# Substitutions in an antibody against the ATP synthase epsilon chain

A phenylalanine on a strand of the target, touched by both antibody chains, is the landmark of this site. The target is the ATP synthase epsilon chain of Wigglesworthia glossinidia brevipalpis, and the binder is an antibody Fv. All structures and outcomes here are a structural model's predictions, plausible but not verified by experiment.

Target sequence: MNNKFYQLTVISAENFIFSNLVKKSNITGSEGNLGILPGHAPLITKIKPGLIHIISSKNIEEYIYLSGGILEINSNVVTVLADTAIRGKEIDEKKAIESKKNAEELILKSKERHEYIRAVIELSKAIAKLRVCKLSNK

Starting design: VH: EVQLVQSGAEVKKPGSSVKVSCKASGGTSSNYILSWVRQAPGQGLEWMGAILLKFGTANYAQKFQGRVTITADESTSTAYMELSSLRSEDTAVYYCARPLNNATELVYWGQGTLVTVSS VL: NFMLTQPHSVSESPGKTVTISCTRSSGDIRYGYYQWYQQRPGSAPTTVIYEDSRRPSGVPDRFSGSIDSSSNSASLTISGLKTEDEADYYCQSGDDSGTDTIFGGGTKLTVL

This is the structural model for those sequences.
């Protein structure tokens, strides 16, 4: 494989989500960006909730929601093992809007610390899904 | 050089199951996708599913969902395809195939395994 | 998903050029990566073209692949036809995510 492209595979626990040649990708989460280009040094790291932005070898852009997981880079093979991954065009926007509203209500009504933390996490996931929807539909 | 060697031909009765193996030798990486493709007599190629060998995650063609199970043993570089509830129309040559260096093409093909389903 | 449609058969004389089409039923052809497989009777398929137009090592340069956006099709072109080119030819692509594999129905090439 030349140094212009690499193989990217995104899998969840039970499914392949994406598997193609790409020229670059960028994983964006709460703690910043990780840009992945051909020839990237070997790396195994945990990734936080967010998204991956993909530019294919044919310049097709795609956004995939990631709930978190593991990134492995070795040679020109990049694997994202996500707990949950949803392609932007497959996200149920109406459900994500509802989840956001429910999480916001729970944050306001929470009496217990564990309930509050759970609601904040669900809000973060819903916001990430909605962001992916917006980026995928522009 | 990668070689894919499949298990031998089988004759099965309707309603039973078959498990075909595909052992890889050679090559430089175990982190690749291995596909199963079948071909009924006089028919074209039909994709059944694939597995990412290192992680054991499989994906199936919708036609075969619920009847096919694809598994792998990374330590022996062997993949397996099990097809259940066999019917006469499942008579076919079953191939495993994989890409060159985790590319998207199916460059290496096994020799094929004939499965005959007859009463 | 989409379908890939190939002619059932094509024929041509030795030394001539043949083109086998592979038409994508929906979605833009540019979103796929197209492979071509040659299969001789009684043998496993072998790859003659991958990634639209690339040849594996050992495949002669008289085999070529191309994409035509206006007809939404991929093509395999074989120039300088030889009798050993007589085989079935299949086009193949992944779906838009690259997770499912779609084969064309196959084309029987006769060299007479």
């Amino acid at each position: 494989m030349n140094n212009k492209f690499y193989q990217l595979t995104v899998i969840s626990a039970e499914n392949f989500i994406f598997s193609n040649l790409v020229k670059k990708s960028n994983i964006t989460g709460s703690e910043g960006n990780l840009g992945i280009l051909p020839g990237h040094a070997p790396l195994i790291t945990k990734i936080k909730p967010g998204l991956i932005h993909i530019i294919s070898s044919k310049n097709i852009e795609e956004y995939i929601y990631l709930s978190g997981g593991i990134l492995e880079i070795n040679s020109n093979v990049v694997t994202v093992l996500a707990d949950t991954a949803i392609r932007g065009k497959e996200i149920d926007e109406k459900k994500a809007i509802e989840s956001k509203k429910n999480a916001e209500e729970l944050i306001l009504k929470s009496k217990e610390r564990h309930e509050y933390i759970r609601a904040v996490i669900e809000l973060s996931k819903a916001i990430a899904k909605l962001r992916v929807c917006k980026l995928s539909n522009k | 050089e990668v070689q894919l060697v499949q298990s031998g031909a089988e004759v099965k009765k309707p309603g039973s199951s078959v498990k075909v193996s595909c052992k890889a030798s050679g090559g430089t990486s175990s982190n690749y996708i291995l596909s199963w493709v079948r071909q009924a007599p006089g028919q074209g190629l039909e994709w059944m599913g694939a597995i990412l060998l290192k992680f054991g995650t499989a994906n199936y063609a919708q036609k075969f969902q619920g009847r096919v199970t694809i598994t792998a043993d990374e330590s022996t570089s062997t993949a397996y395809m099990e097809l259940s509830s066999l019917r006469s129309e499942d008579t076919a040559v079953y191939y495993c195939a994989r890409p060159l260096n985790n590319a998207t093409e199916l460059v290496y093909w096994g020799q094929g395994t004939l499965v005959t389903v007859s009463s | 998903n989409f379908m890939l449609t190939q002619p059932h058969s094509v024929s041509e004389s030795p030394g001539k050029t043949v083109t086998i089409s592979c038409t994508r039923s929906s979605g833009d052809i540019r979103y796929g990566y197209y492979q071509w497989y040659q299969q001789r009777p009684g043998s496993a398929p072998t790859t003659v073209i991958y990634e639209d137009s690339r040849r594996p090592s050992g495949v002669p340069d008289r085999f070529s692949g191309s994409i035509d956006s206006s007809s939404n099709s991929a093509s395999l072109t074989i120039s300088g036809l030889k009798t050993e080119d007589e085989a079935d030819y299949y086009c193949q692509s992944g779906d838009d995510s690259g997770t499912d594999t779609i084969f064309g129905g196959g084309t029987k090439l006769t060299v007479l």

Numbering is sequential along each chain. Each trial modifies the baseline, meaning the best design so far, and is compared with it.

## Trial 1: heavy-chain F55Y

Heavy-chain F55Y, in CDR-H2, is predicted to be beneficial and is carried forward. The phenylalanine rests against target Ile11, Thr79 and Leu81. Tyrosine preserves that packing and adds a hydrogen bond to target Glu72, while light-chain Glu51 loses contact with target Leu21. A ring with a polar tip probably suits this mix of hydrophobic and polar neighbours.

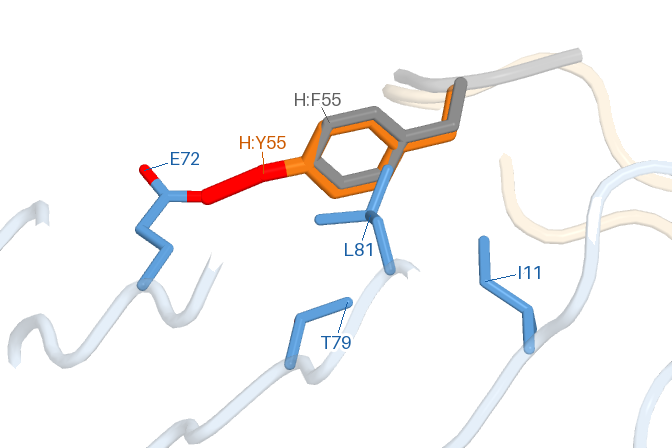
Heavy-chain F55Y, with the old side chain in gray, the new one in orange and target Ile11, Glu72, Thr79 and Leu81 in blue. Each close-up shows one of several predicted models, with close polar atoms joined by dashes; the text goes by what most predictions agree on, which may be fewer bonds.

## Trial 2: heavy-chain N102S and light-chain S97T

With heavy-chain N102S and light-chain S97T, predicted binding is essentially unchanged, so the baseline stays. In CDR-H3, serine gives up the asparagine's hydrogen bond to target Asn20. In CDR-L3, threonine retains the backbone hydrogen bond to target Ser19 and the contact with Arg87, and also reaches Phe18. The loss and gain may offset each other, or both may matter little.

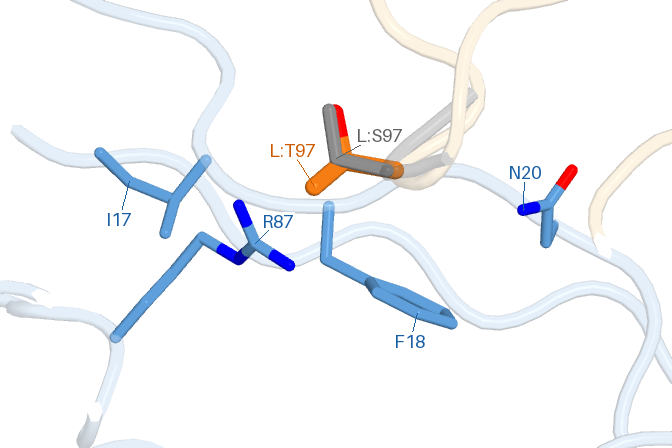
Light-chain S97T beside target Ile17, Phe18, Asn20 and Arg87.

## Trial 3: light-chain R30G

Light-chain R30G, in CDR-L1, is predicted to be neutral and is not kept. Arginine only grazes target Lys58, and glycine is similarly peripheral to Lys58 and Ile60. Some heavy-chain contacts rearrange, but the long cationic side chain appears to contribute little.

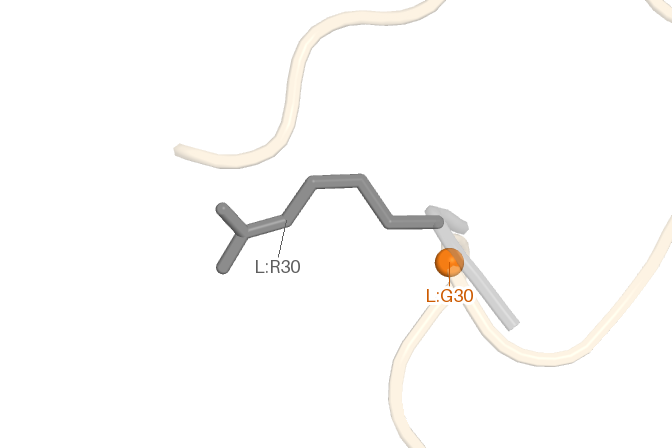
Light-chain R30G, with no target residue near enough to be drawn.

## Trial 4: light-chain T99I

Light-chain T99I, in CDR-L3, underperforms in silico and is dropped. Both side chains lie along target Phe16, Ile17 and Phe18, and isoleucine also touches Ser19. Although other contacts form, heavy-chain Asn101 leaves target Leu21 and heavy-chain Asn102 loses its hydrogen bond to target Asn20. A small polar side chain may fit this strand better than a larger hydrophobic one.

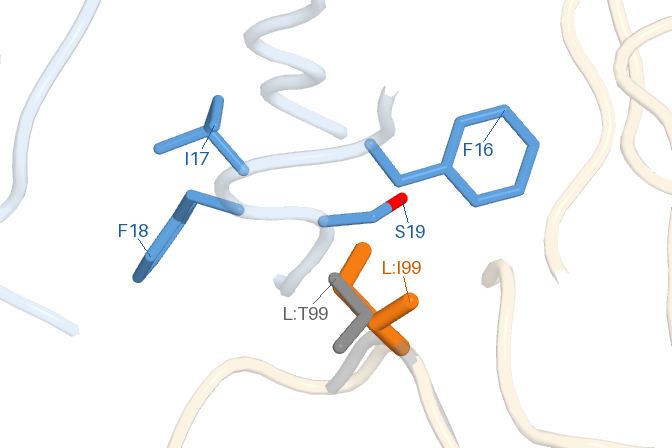
Light-chain T99I with target Phe16, Ile17, Phe18 and Ser19.

## Trial 5: heavy-chain T57I and light-chain S97Y

Together, heavy-chain T57I and light-chain S97Y are predicted to boost binding, and both enter the baseline. In CDR-H2, isoleucine keeps the threonine's contacts with target Ile11 and Phe16 but loses Asn15.

In CDR-L3, tyrosine retains the serine's backbone bond to target Ser19 and its contact with Arg87, and extends over Phe18 and Glu62. Light-chain Thr99 also gains a hydrogen bond to target Arg87. A broad, hydroxyl-bearing ring plausibly suits this aromatic and charged patch, though this trial alone cannot separate the substitutions.

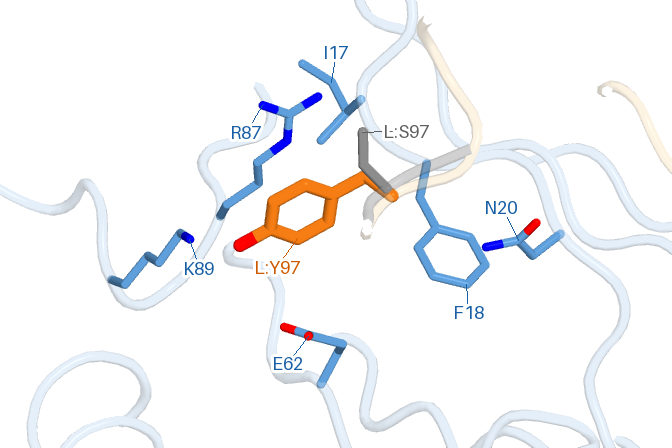
Light-chain S97Y among target Ile17, Phe18, Asn20, Glu62, Arg87 and Lys89.

## Trial 6: light-chain R30G and Y31D

Light-chain R30G plus Y31D performs about as well as the baseline in silico, and neither is retained. In CDR-L1, position 30 still just brushes target Lys58, and aspartate takes over the tyrosine's contact with target Ile60. That contact does not seem to require a ring.

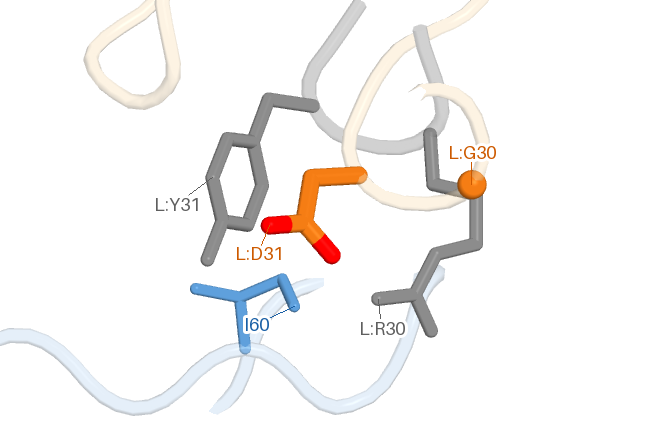
Light-chain Y31D and R30G near target Ile60.

## Trial 7: heavy-chain L52T and I57L

The CDR-H2 pair of heavy-chain L52T and I57L is predicted to be neutral, leaving the baseline in place. Both original residues touch target Ile11 and Phe16. Afterwards, the threonine keeps only Phe16, while the new leucine keeps Ile11 and reaches target Glu14 and Asn15. Between them they still cover both hydrophobic residues, which may explain the tolerance.

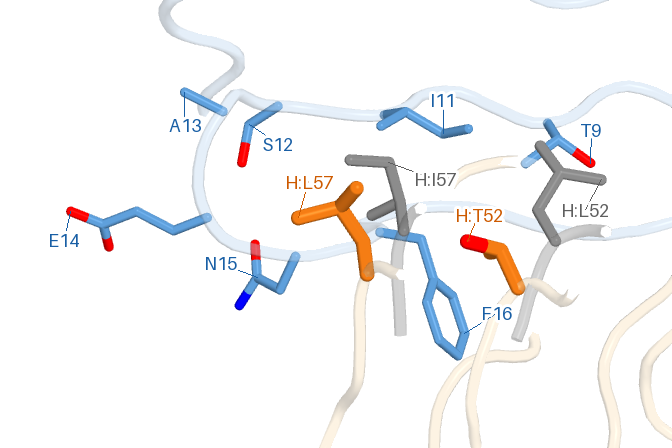
Heavy-chain I57L and L52T with target Thr9 and the stretch from Ile11 to Phe16.

## Trial 8: heavy-chain N31M and I57V

Predicted binding is reduced by heavy-chain N31M with I57V, and the pair is discarded. In CDR-H1, asparagine skims target Glu72, Val77 and Thr79, whereas methionine finds no stable partner. Valine keeps the isoleucine's contacts with target Ile11 and Phe16 and adds Asn15.

Elsewhere, heavy-chain Ile33 leaves target Phe16 and light-chain Tyr97 no longer rests on target Glu62. These losses may outweigh new contacts from heavy-chain Tyr32 and Ala103, but neither substitution can be singled out.

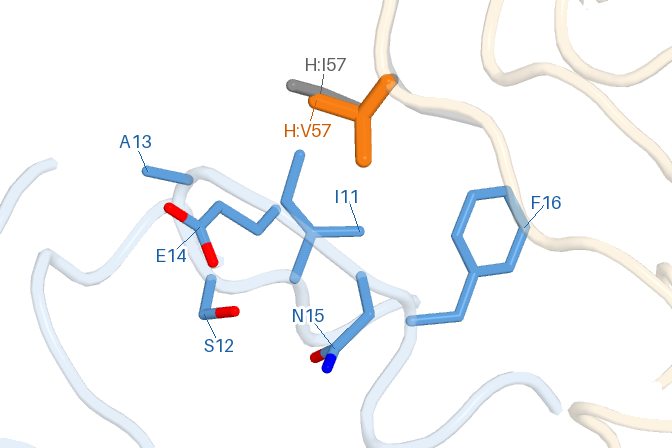
Heavy-chain I57V beside the target stretch from Ile11 to Phe16.

## Trial 9: heavy-chain I33Y and A103T

The design with heavy-chain I33Y and A103T outperforms the baseline in silico and replaces it. In CDR-H1, tyrosine meets target Phe16 just as isoleucine does. In CDR-H3, the alanine's contact with target Ser19 gives way to a glancing one between threonine and target Asn20, and heavy-chain Leu52 picks up Ser19. Aromatic packing against Phe16 could be the advantage, but the substitutions arrive together and the contacts do not settle the cause.

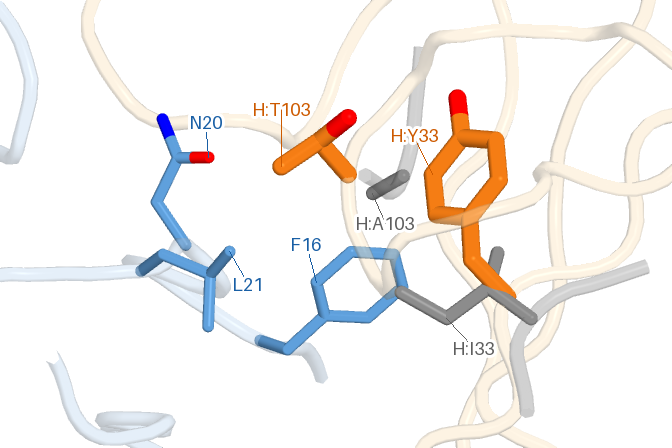
Heavy-chain A103T and I33Y with target Phe16, Asn20 and Leu21, the old binder overlaid on the new pose.

## Trial 10: light-chain R30W

Light-chain R30W is predicted to be strongly deleterious and is rejected. Where arginine hardly reaches target Lys58, tryptophan hydrogen-bonds to it and lies against both Lys58 and Ile60. However, the antibody shifts, and heavy-chain Tyr55 loses its contact with target Ile11 and the hydrogen bond it makes to Thr79 in this baseline. Since glycine is tolerated here, the bulky ring probably gains its local contacts at the expense of the wider fit.

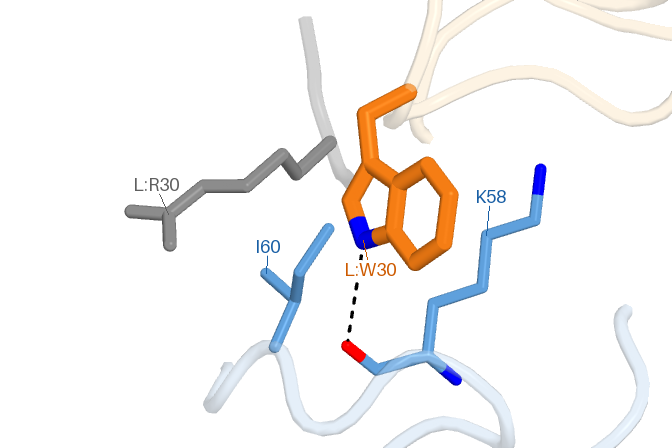
Light-chain R30W beside target Lys58 and Ile60.

## Trial 11: heavy-chain A50L and A58R

With heavy-chain A50L and A58R, both in CDR-H2, the design is far less likely to bind, by the model, and the baseline stands. Leucine turns a faint contact with target Phe16 into a firm one, while arginine, like the alanine it replaces, stays marginal to target Glu14 and Phe16. The binder moves, and heavy-chain Tyr55 again loses target Ile11 and its bond to Thr79. Crowding near Phe16 is a possible cause, from either substitution or both.

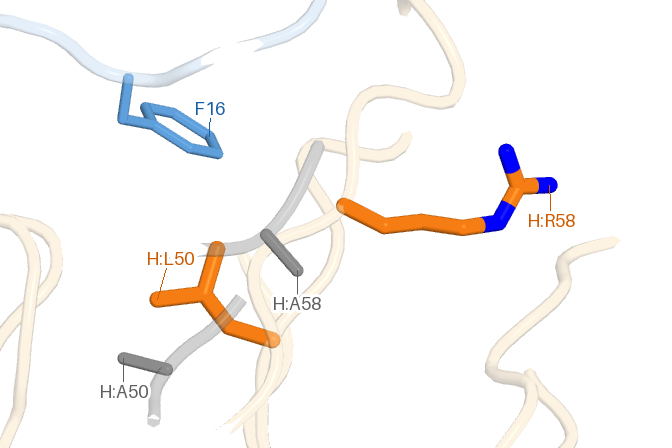
Heavy-chain A58R and A50L around target Phe16.

## Trial 12: light-chain Y31D and Y97S

Combining light-chain Y31D and Y97S is predicted to diminish binding sharply, so neither is kept. Aspartate now scarcely reaches target Ile60. Serine holds the backbone bond to target Ser19 and the contact with Arg87, but surrenders the tyrosine's packing against Phe18 and Glu62 and its hydrogen bond to Glu62. The binder also repositions. Because Y31D is tolerated in trial 6, Y97S is the likelier cause.

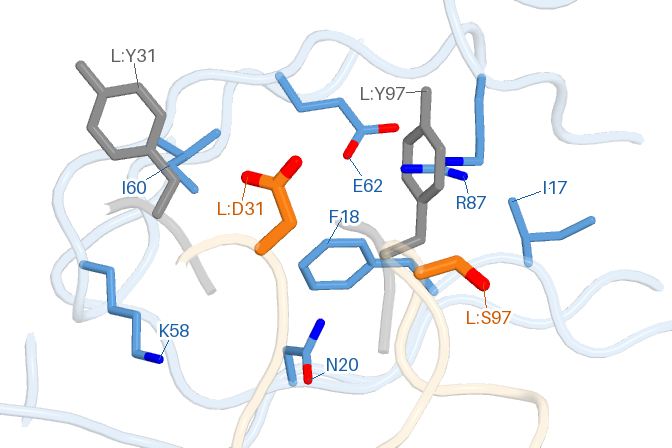
Light-chain Y97S and Y31D with target residues including Phe18, Lys58, Ile60, Glu62 and Arg87.

## Trial 13: heavy-chain I57T and T103A

Heavy-chain I57T and T103A, both reversions, leave predicted binding about the same and are not adopted. Threonine at position 57 touches target Ile11, Asn15 and Phe16, as isoleucine does in this baseline. Alanine at 103 replaces a faint contact with target Asn20 with a backbone hydrogen bond. Unless the reversions cancel out, the gains in trials 5 and 9 probably come mainly from light-chain S97Y and heavy-chain I33Y.

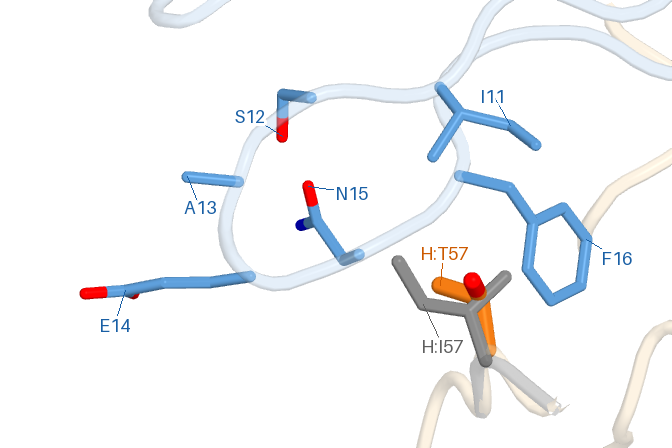
Heavy-chain I57T alongside the target stretch from Ile11 to Phe16.

## Trial 14: light-chain Y97S

On its own, light-chain Y97S underperforms by a wide margin in silico, so tyrosine stays. Serine retains only the backbone bond to target Ser19, losing Phe18, Glu62 and Arg87 as the antibody changes position. This isolates position 97 and suggests that its ring and hydroxyl anchor CDR-L3 in a way that backbone pairing alone cannot.

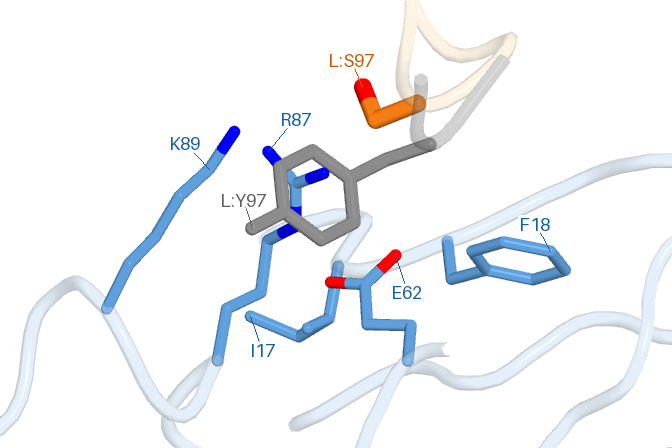
Light-chain Y97S with target Ile17, Phe18, Glu62, Arg87 and Lys89.

## Trial 15: light-chain T99I

When light-chain T99I is repeated on the current baseline, predicted binding is greatly reduced, and threonine remains. Isoleucine still lies along target Phe16, Ile17 and Phe18, but lacks a hydroxyl and loses the hydrogen bond to Arg87. That loss may explain the steeper penalty. It cannot be the whole reason, because isoleucine is also unfavorable in trial 4, before the bond appears.

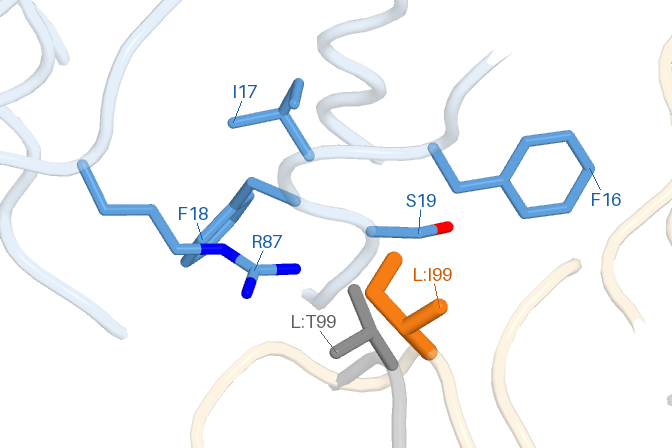
Light-chain T99I beside target Phe16, Ile17, Phe18, Ser19 and Arg87.

## Trial 16: light-chain G98W

Light-chain G98W, in CDR-L3, is predicted to be highly deleterious and is set aside. Glycine lightly brushes target Phe16, Ser19 and Asn20. Tryptophan settles against Asn20, but heavy-chain Tyr33 and Ile57 both come away from target Phe16. The loop may need glycine's small size or backbone freedom to let both chains sit against the strand.

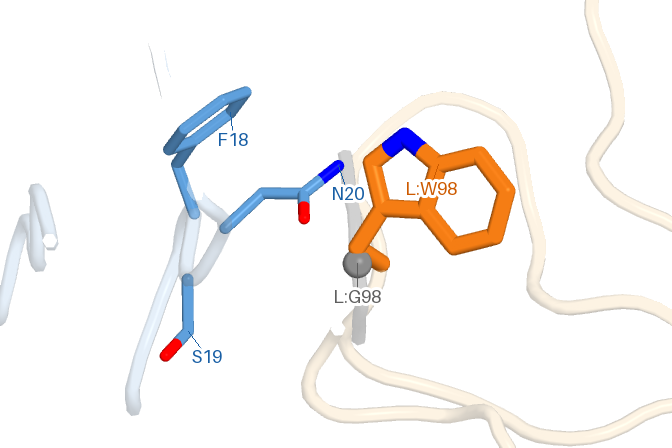
Light-chain G98W near target Phe18, Ser19 and Asn20.

## Trial 17: light-chain Y33D

By the model, light-chain Y33D makes the design less likely to bind, and it is not carried forward. This CDR-L1 tyrosine hydrogen-bonds to target Ser57 and lies against Lys58, and aspartate trades both interactions for a salt bridge to Lys58. That lysine already pairs with light-chain Asp52 in the baseline, so another acid may add less than the tyrosine provides.

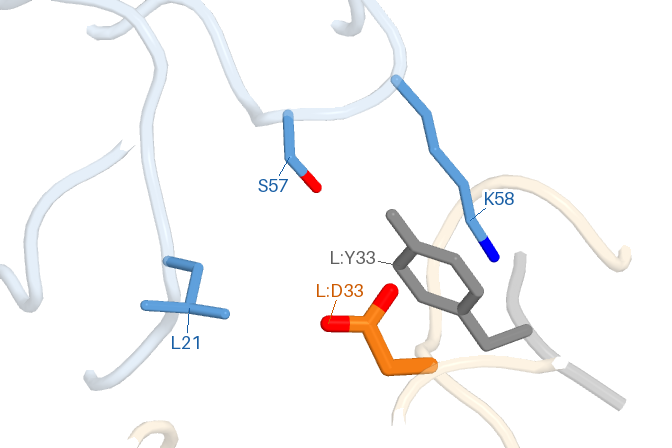
Light-chain Y33D with target Leu21, Ser57 and Lys58.

## The final design

The best design is the baseline set in trial 9, which far outperforms the start in silico and has a confidently predicted interface. It carries heavy-chain I33Y, F55Y, T57I and A103T, and light-chain S97Y.

Final sequence: VH: EVQLVQSGAEVKKPGSSVKVSCKASGGTSSNYYLSWVRQAPGQGLEWMGAILLKYGIANYAQKFQGRVTITADESTSTAYMELSSLRSEDTAVYYCARPLNNTTELVYWGQGTLVTVSS VL: NFMLTQPHSVSESPGKTVTISCTRSSGDIRYGYYQWYQQRPGSAPTTVIYEDSRRPSGVPDRFSGSIDSSSNSASLTISGLKTEDEADYYCQSGDDYGTDTIFGGGTKLTVL

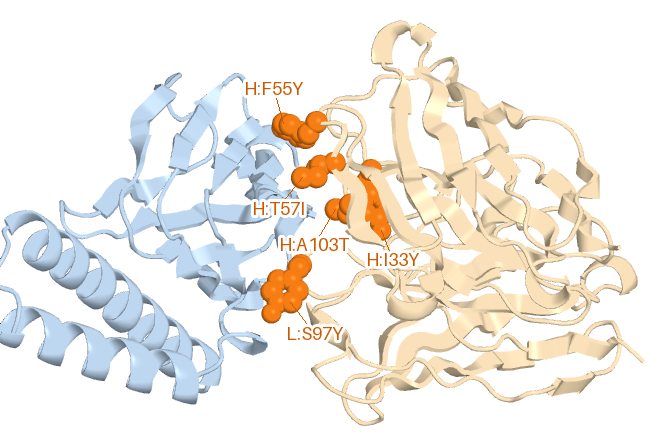
The whole final complex, with the target in pale blue, the binder in pale orange and side chains that differ from the start as orange spheres.

## What this target wants from a binder

The predictions favor a binder that grips the target strand from Phe16 to Ser19 with both chains. In CDR-L3, the best-supported choice is light-chain Tyr97, which covers target Phe18, Glu62 and Arg87 while its backbone pairs with Ser19. Beside it, the model prefers glycine at 98 and a small, hydrogen-bonding threonine at 99. Light-chain Tyr33 and Asp52 give target Lys58 a ring to lie against and an opposite charge.

Heavy-chain positions 33, 52, 57 and 59 surround target Phe16. Tyrosine appears favored at 33, and also at heavy-chain 55, where it combines packing against target Ile11 with a hydrogen bond to Thr79. Heavy-chain 52, 57 and 103 and light-chain 31 look more permissive, though that evidence comes from paired substitutions.

The predictions disfavor tryptophan at light-chain 30 or 98, isoleucine at light-chain 99, enlarging heavy-chain 50 and 58 together, and exchanging light-chain Tyr33 or Tyr97 for a short polar residue. Added local contacts are a poor trade in the model when they displace the rest of the interface.